Scientist: The target is the high-potential iron-sulfur protein from Oceanospirillum.

Its sequence is: MDNNRRRVLLWTCTLPLIPFTSQWVYAAFPILSERSHEARLRSYRSNAYKGVKHPDYRQGQICHGCKLFNRIDFGCPVFPRSSVNPQGWCDRWQAR

The starting minibinder is: SEEREFLRELKKRLEDTAQTLNDIQDEVKERGGDSSAAKAIVATIMEIKKILYAIIDFVEEQLQ

Predicted starting complex, target first:
């Protein structure tokens, strides 16, 4: 194998991963923290499976099933600068 | 039908997988804190969930 073919094989394995990873990280809004002020104000829990202690919560209500949830970027207008967990919940949950 | 029952079971297994990813994400946040490596791993897990939920959405469409 000549030097050019060895270089192509080595770079082929690494190059697609670097741009892919960088594009993903920079394109996403920060993940909403349960401890943030905005999350506490709306009683946000990142994982409804672990239990939600809220009188309005009903089992099965998760962000993925919420009318406000954006399936493409995991965004939600209730938390406009954040990404939410699809299995989370907040007190603004609305059925689709 | 047997196809619809299979699809419901598949959806459940995919949702269980999403819960496993949540547990891994929580462990990475707890043990890694605010380190750049931990943040990158957590962000990557969120991107994996986007793909996983695209599959779940497709299965849900077949159940409609």
């Amino acid at each position: 194998m000549d030097n050019n073919r060895r270089r192509v094989l080595l770079w082929t394995c690494t190059l697609p991963l670097i741009p892919f990873t960088s594009q993903w990280v920079y394109a996403a809004f920060p993940i909403l923290s349960e401890r943030s002020h905005e999350a506490r104000l709306r009683s946000y829990r990142s994982n409804a499976y672990k239990g939600v202690k809220h009188p309005d919560y009903r089992q099965g209500q998760i962000c993925h099933g919420c009318k406000l949830f954006n399936r493409i970027d995991f965004g939600c207008p209730v938390f406009p600068r954040s990404s939410v967990n699809p299995q989370g919940w907040c007190d603004r949950w609305q059925a689709r | 039908s047997e196809e619809r029952e299979f699809l419901r079971e598949l959806k459940k297994r995919l949702e269980d997988t999403a819960q496993t990813l949540n547990d891994i994400q929580d462990e990475v946040k707890e043990r890694g804190g605010d380190s750049s490596a931990a943040k990158a791993i957590v962000a990557t897990i969120m991107e994996i969930k986007k793909i996983l939920y695209a599959i779940i959405d497709f299965v849900e469409e077949q159940l409609q």

All structures and binding effects here are computed, and only experiments could confirm them.

What happens when binder Lys49 goes to Asn and Tyr53 to Leu?

Colleague: The calculation strongly disfavors that variant and finds no reliable pose. In the starting design, these second-helix residues both reach the target: Lys49 lies against Phe74 and hydrogen-bonds to Asn85, while Tyr53 rests against His64, Pro86 and Gln87, also hydrogen-bonding to the last. The smaller replacements may not span that surface, though their effects can't be separated.

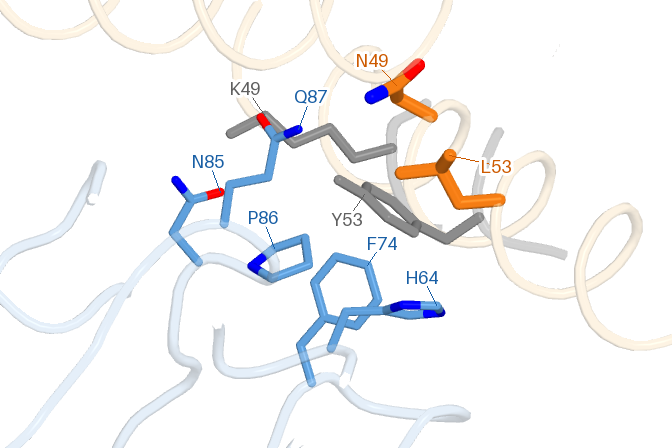
Lys49 to Asn and Tyr53 to Leu are overlaid on the earlier pose by target His64, Phe74, Asn85, Pro86 and Gln87, with old side chains gray, new ones orange and target residues blue. Each close-up shows one of several predicted models, with close polar atoms joined by dashes; the discussion ignores those that don't recur across predictions.

Scientist: And binder Glu60 to Ile?

Colleague: Predicted affinity is essentially unchanged, so the starting design remains the incumbent, the best so far. Either side chain only grazes target His64, which suggests that charge matters little at this edge.

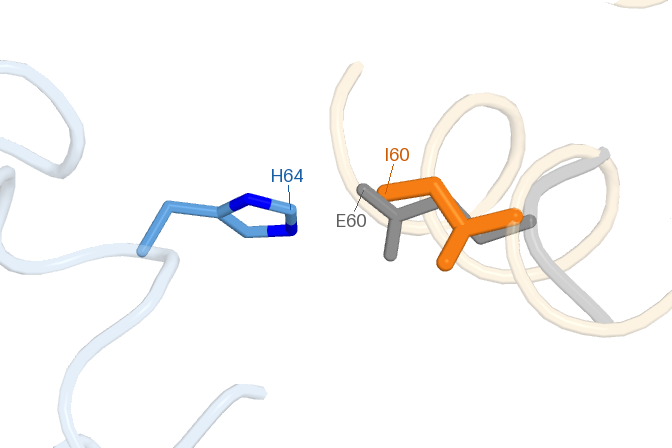
Glu60 to Ile is shown by target His64, with the old binder overlaid on the new pose.

Scientist: What about the binder's Lys50 to Tyr?

Colleague: Predicted affinity is much lower, with no dependable pose. The lysine lies against target Asp73 and Phe74. A flexible chain with a positive tip plausibly suits an acid beside an aromatic ring better than a rigid, neutral tyrosine does.

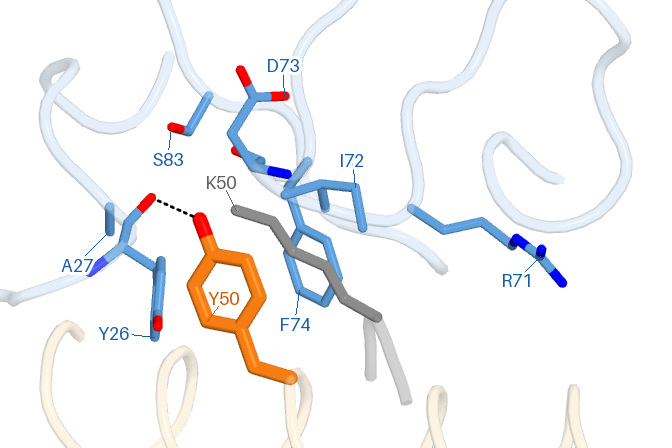
Lys50 to Tyr is shown with target Arg71, Ile72, Asp73 and Phe74.

Scientist: Suppose binder Thr20 goes to Ile and Val42 to Ile.

Colleague: The calculation has no real preference, and the incumbent stays. Position 20, on the first helix, makes no lasting target contact with either residue. Position 42, on the second, just brushes target Ile31 before and after, so the added hydrocarbon finds little to cover.

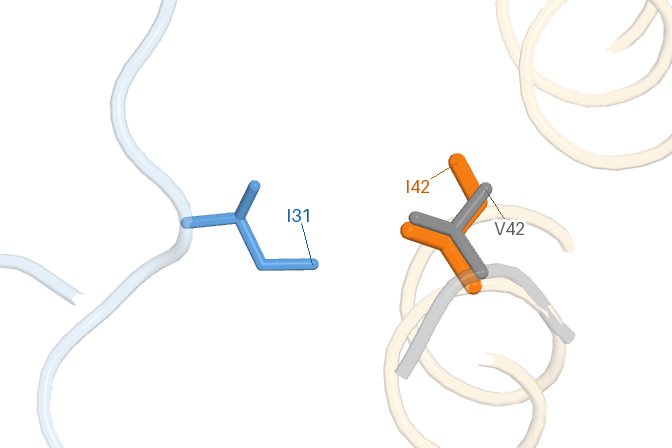
Val42 to Ile is shown beside target Ile31.

Scientist: How does binder Ile51 to Leu fare?

Colleague: It leaves predicted affinity about where it was. Neither isomer holds a contact with the target, so moving the branch point has little to act on.

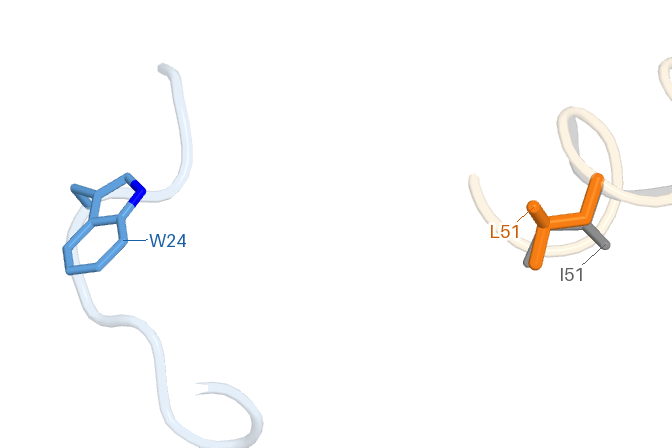
Ile51 to Leu is shown with target Trp24.

Scientist: What of binder Glu47 to Leu with Lys50 to Trp?

Colleague: That pair is disfavored by the calculation. Glu47 only skims target Trp24 and Ala28, whereas Leu47 settles against Val25. Trp50 keeps target Phe74, exchanges Asp73 for Phe29, and hydrogen-bonds to the backbone of Arg71 and Ile72.

The binder also shifts, bringing its Lys39 and Ala43 against the target around Val25 and Tyr26. Meanwhile its Asp23 loses a salt bridge to the target's Lys50, and its Lys49 leaves Phe74. The new contacts apparently don't repay that disturbance.

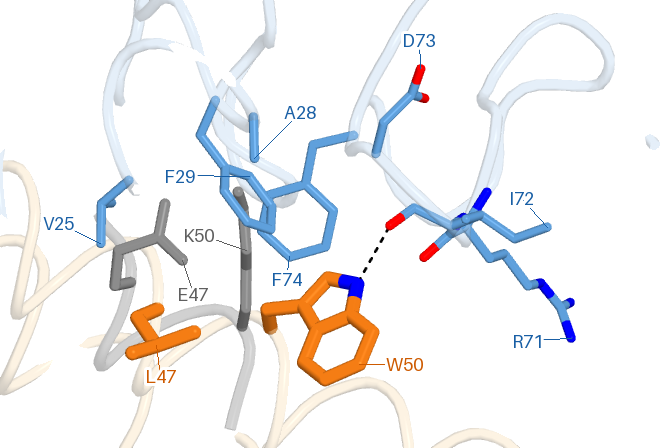
Glu47 to Leu and Lys50 to Trp are shown with target Val25, Phe29, Arg71, Ile72, Asp73 and Phe74.

Scientist: And binder Glu47 to Asp, by itself?

Colleague: Predicted affinity hardly moves. The shorter acid gives up the faint contact with target Trp24 and Ala28, which seems to be worth little.

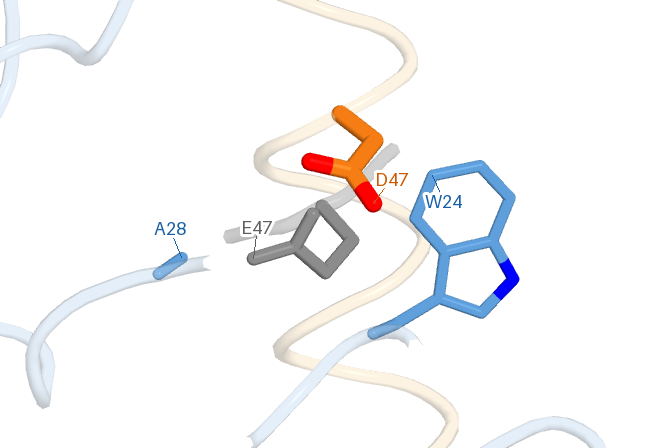
Glu47 to Asp is shown with target Trp24 and Ala28.

Scientist: What if binder Glu47 goes to Gln?

Colleague: The calculation is indifferent, so Glu47 stays. The neutral amide has no persistent target contact. Taken with the aspartate result, this suggests that neither glutamate's length nor its charge is needed.

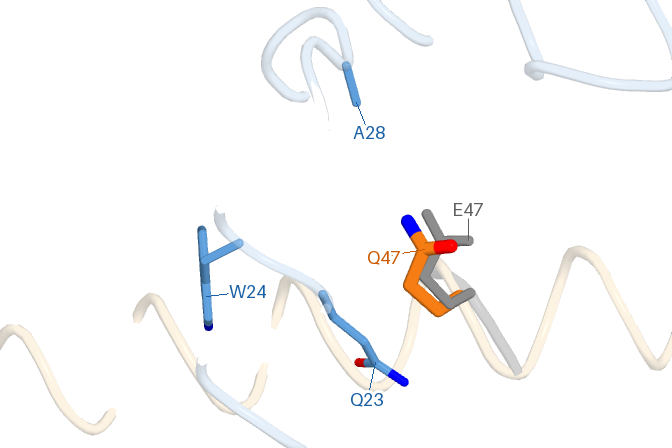
Glu47 to Gln is shown with target Gln23, Trp24 and Ala28.

Scientist: How about binder Asp57 to Gln?

Colleague: Predicted affinity is lower. Asp57, late in the second helix, hydrogen-bonds to target His64 and forms a salt bridge with Arg71. Glutamine still lies against Arg71 and hydrogen-bonds to it, but the charge pairing and the His64 bond are gone, which probably explains the drop. Elsewhere, the backbone of binder Ala18 gains a hydrogen bond to target Gln87, while binder Gln19 stops nestling against that residue.

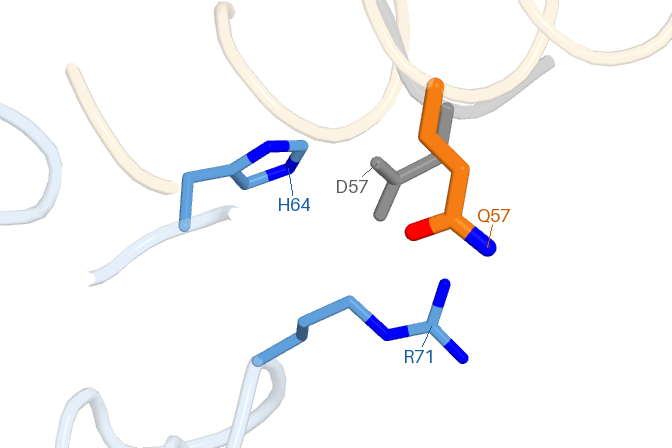
Asp57 to Gln is shown with target His64 and Arg71.

Scientist: Take binder Asp26 to Thr together with Tyr53 to Glu.

Colleague: The calculation heavily disfavors them and gives no trustworthy pose. Threonine can't reproduce the salt bridge from Asp26, on the first helix, to the target's Lys50. Glutamate puts a charge where a ring covered target His64, Pro86 and Gln87. Either substitution could be costly.

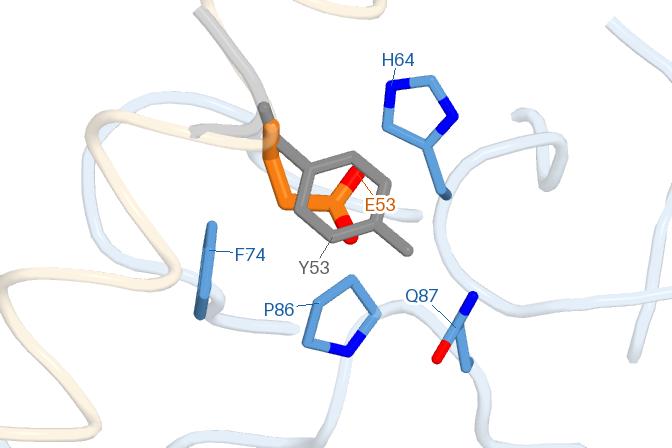
Tyr53 to Glu is overlaid on the earlier pose by target His64, Phe74, Pro86 and Gln87.

Scientist: What does binder Lys49 to Glu do?

Colleague: It lowers predicted affinity. Glutamate still leans on target Phe74, but the hydrogen bond to Asn85 disappears. Binder Gln19 also loses its bond to target Asn47, and binder Tyr53 its close fit against Gln87. Lysine's reach and hydrogen-donating tip seem to help seat the wider interface.

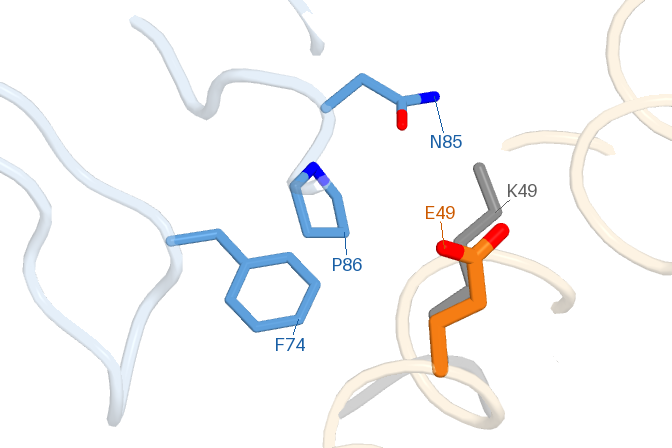
Lys49 to Glu is shown with target Phe74, Asn85 and Pro86.

Scientist: And binder Glu47 to Arg plus Lys50 to Val?

Colleague: This variant is disfavored by the calculation. Arg47 makes only glancing contact with target Val25, Tyr26 and Ala27, and the short Val50 keeps Phe74 but not Asp73. The pose moves, and binder Gln19 loses its hydrogen bond to target Asn47. I suspect the lost lysine, although this pair doesn't isolate it.

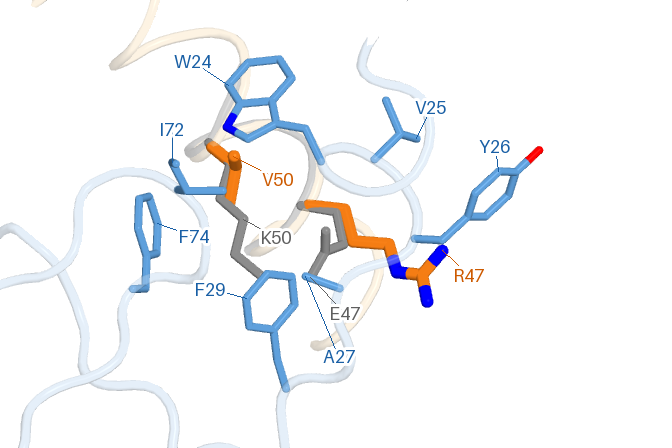
Glu47 to Arg and Lys50 to Val are shown with target Val25, Tyr26, Ala27 and Phe74, with the old binder overlaid on the new pose.

Scientist: What about binder Glu47 to Ile with Lys50 to Asp?

Colleague: Predicted affinity falls sharply, and no convincing pose emerges. In the incumbent's arrangement, Asp50 would put a negative charge near target Asp73. Repulsion is a reasonable guess, but Ile47 may contribute too.

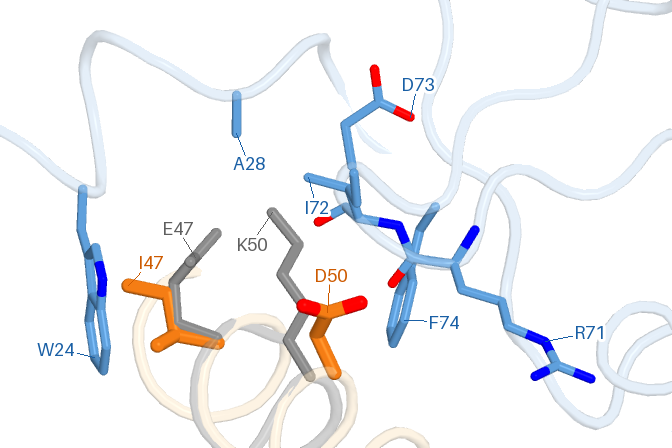
Glu47 to Ile and Lys50 to Asp are overlaid on the earlier pose by target Trp24, Ala28, Asp73 and Phe74.

Scientist: Suppose binder Gln25 goes to Met and Ala43 to Gln.

Colleague: The calculation favors this variant, and it becomes the incumbent with both substitutions. Position 25, on the first helix, grazes target Ile31 before and after. On the second, Ala43 skims target Val25 and Ile31, while Gln43 skims Ala28, Phe29 and Ile31.

Such light contacts don't explain the gain, so it may be indirect. Binder Lys49 now hydrogen-bonds to target Gln87, and binder Tyr53 reaches Phe74. Against that, binder Gln19 loses its packing with Gln87, and Asp23 its salt bridge to the target's Lys50.

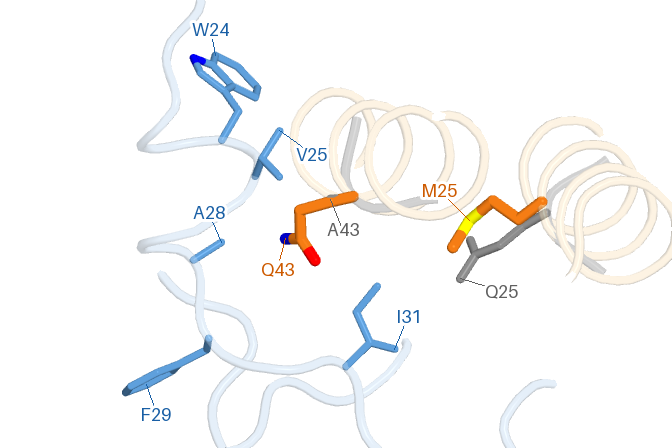
Gln25 to Met and Ala43 to Gln are shown with target Val25, Ala28, Phe29 and Ile31.

Scientist: From there, what of binder Glu47 to Leu and Tyr53 to Leu?

Colleague: Predicted affinity is far lower, without a credible pose. Glu47 only brushes target Ala28, but Tyr53 spans His64, Phe74, Pro86 and Gln87. Leucine probably can't replace that broad, flat ring, though the accompanying substitution leaves this uncertain.

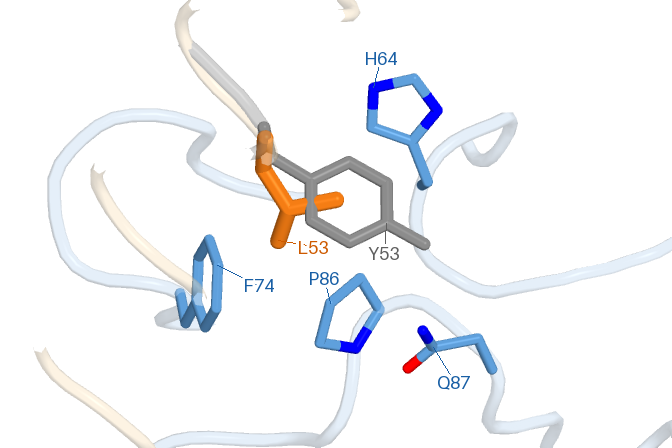
Tyr53 to Leu is overlaid on the earlier pose by target His64, Phe74, Pro86 and Gln87.

Scientist: And binder Gln19 to Phe with Gln43 to Lys?

Colleague: They are strongly disfavored by the calculation, which can't place the binder reliably. Gln19, on the first helix, hydrogen-bonds to target Asn47 and rests against Tyr49. Phenylalanine is bulkier and can't make that bond. Lys43 adds a charge near the target's nonpolar Ala28, Phe29 and Ile31, so either could be responsible.

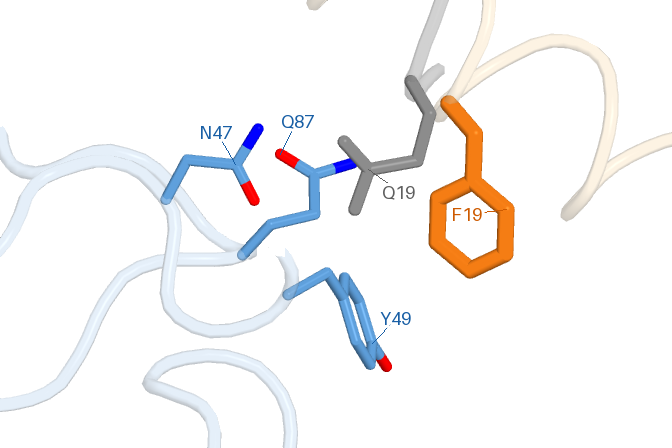
Gln19 to Phe is shown with target Asn47, Tyr49 and Gln87.

Scientist: How do binder Asn22 to Gln and Ile51 to Pro fare?

Colleague: Predicted affinity is higher, and both carry forward into a new incumbent. Asn22, on the first helix, hydrogen-bonds to target Asn85 and Gln87, whereas the longer Gln22 lies against Asn47 and Gln87. Binder Asp26 gains a hydrogen bond to target Asn47 and sits closely against the target's Lys50, while binder Met46 reaches Ser83.

Position 51 still has no lasting target contact. Proline usually strains or bends a helix, and the contacts don't reveal whether it helps here, so neither substitution gets sole credit.

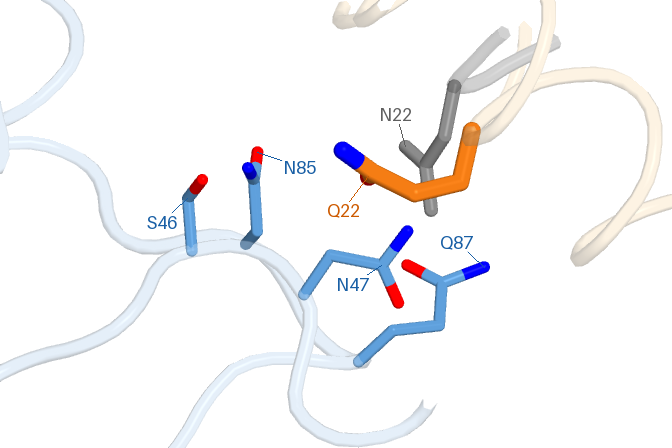
Asn22 to Gln is shown with target Ser46, Asn47, Asn85 and Gln87.

Scientist: What about binder Asp26 to Leu and Gln43 to Val?

Colleague: The calculation disfavors that variant by a wide margin. Leu26 merely grazes the target's Lys50, giving up the salt bridge and the hydrogen bond to Asn47. Val43 settles against target Val25, where Gln43 only brushed Ile31.

Binder Asp23 regains its salt bridge to the target's Lys50, and Gln22 bonds to the backbone of target Ser46. However, Gln22 comes away from Gln87, and binder Met46 from Ser83 and Val84. Losing the acid is the likelier cause, but Val43 may share it.

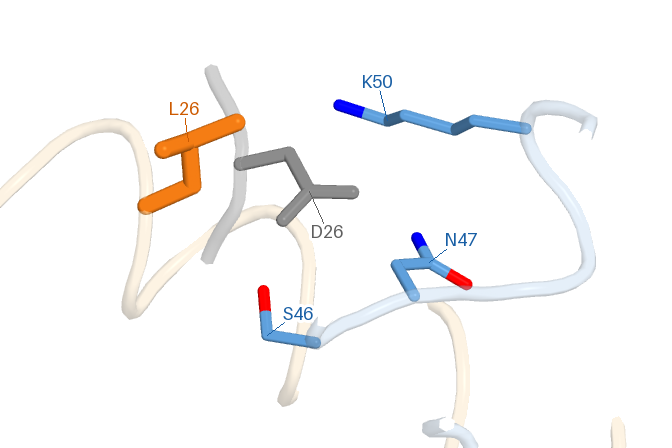
Asp26 to Leu is shown with target Ser46, Asn47 and Lys50.

Scientist: And binder Tyr53 to Phe?

Colleague: It is favored by the calculation and becomes the incumbent. Phenylalanine keeps the contacts with target His64, Phe74, Pro86 and Gln87, losing only the hydrogen bond to Gln87. The ring therefore seems to be what matters. The hydroxyl's bond may not repay the cost of shedding its water.

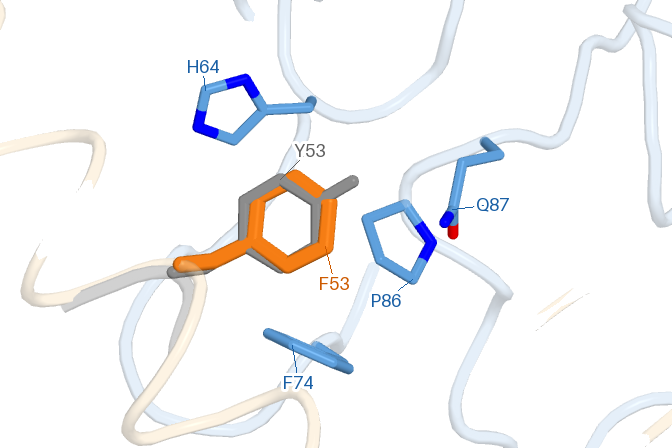
Tyr53 to Phe is shown with target His64, Phe74, Pro86 and Gln87.

Scientist: Which design is best overall?

Colleague: That last variant, which combines Asn22 to Gln, Gln25 to Met, Ala43 to Gln, Ile51 to Pro and Tyr53 to Phe. Its predicted affinity is much higher than the starting design's, and its interface is modelled with confidence.

Its sequence is: SEEREFLRELKKRLEDTAQTLQDIMDEVKERGGDSSAAKAIVQTIMEIKKPLFAIIDFVEEQLQ

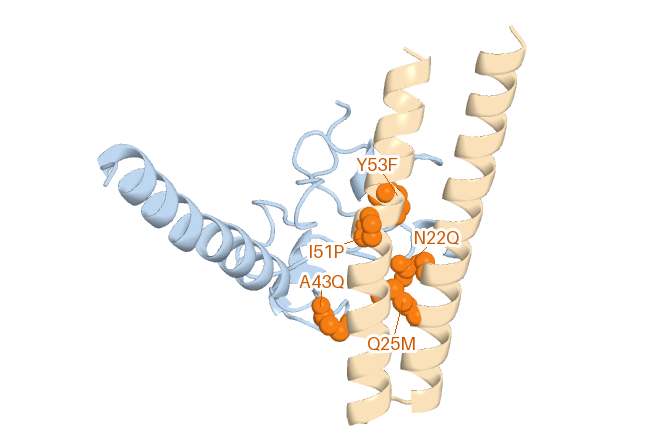
The whole final complex is shown with the target pale blue, the binder pale orange and the side chains that differ from the start as orange spheres.

Scientist: So what does this target want from a binder?

Colleague: The predictions favor a binder whose second helix surrounds target Phe74. That means an aromatic ring at 53, preferably phenylalanine, and long, positive lysines at 49 and 50, reaching target Gln87 and Asp73 respectively. Binder Met46, never varied, covers target Ile31, Phe74 and Ser83 through Asn85. An aspartate at 57 pairs with target Arg71 and His64.

On the first helix, they favor polar side chains around target Asn47: glutamines at 19 and 22, and an aspartate at 26 that also pairs with the target's Lys50. The evidence for these comes from paired substitutions, as it does for Met25, Gln43 and Pro51. Binder positions 20, 42, 47 and 60 tolerate some change with little predicted effect.

The predictions argue against reversing the charge at 49, neutralizing 57 or replacing the binder's Lys50. Less certainly, they also argue against losing the ring at 53 or putting hydrophobic residues at 19 and 26.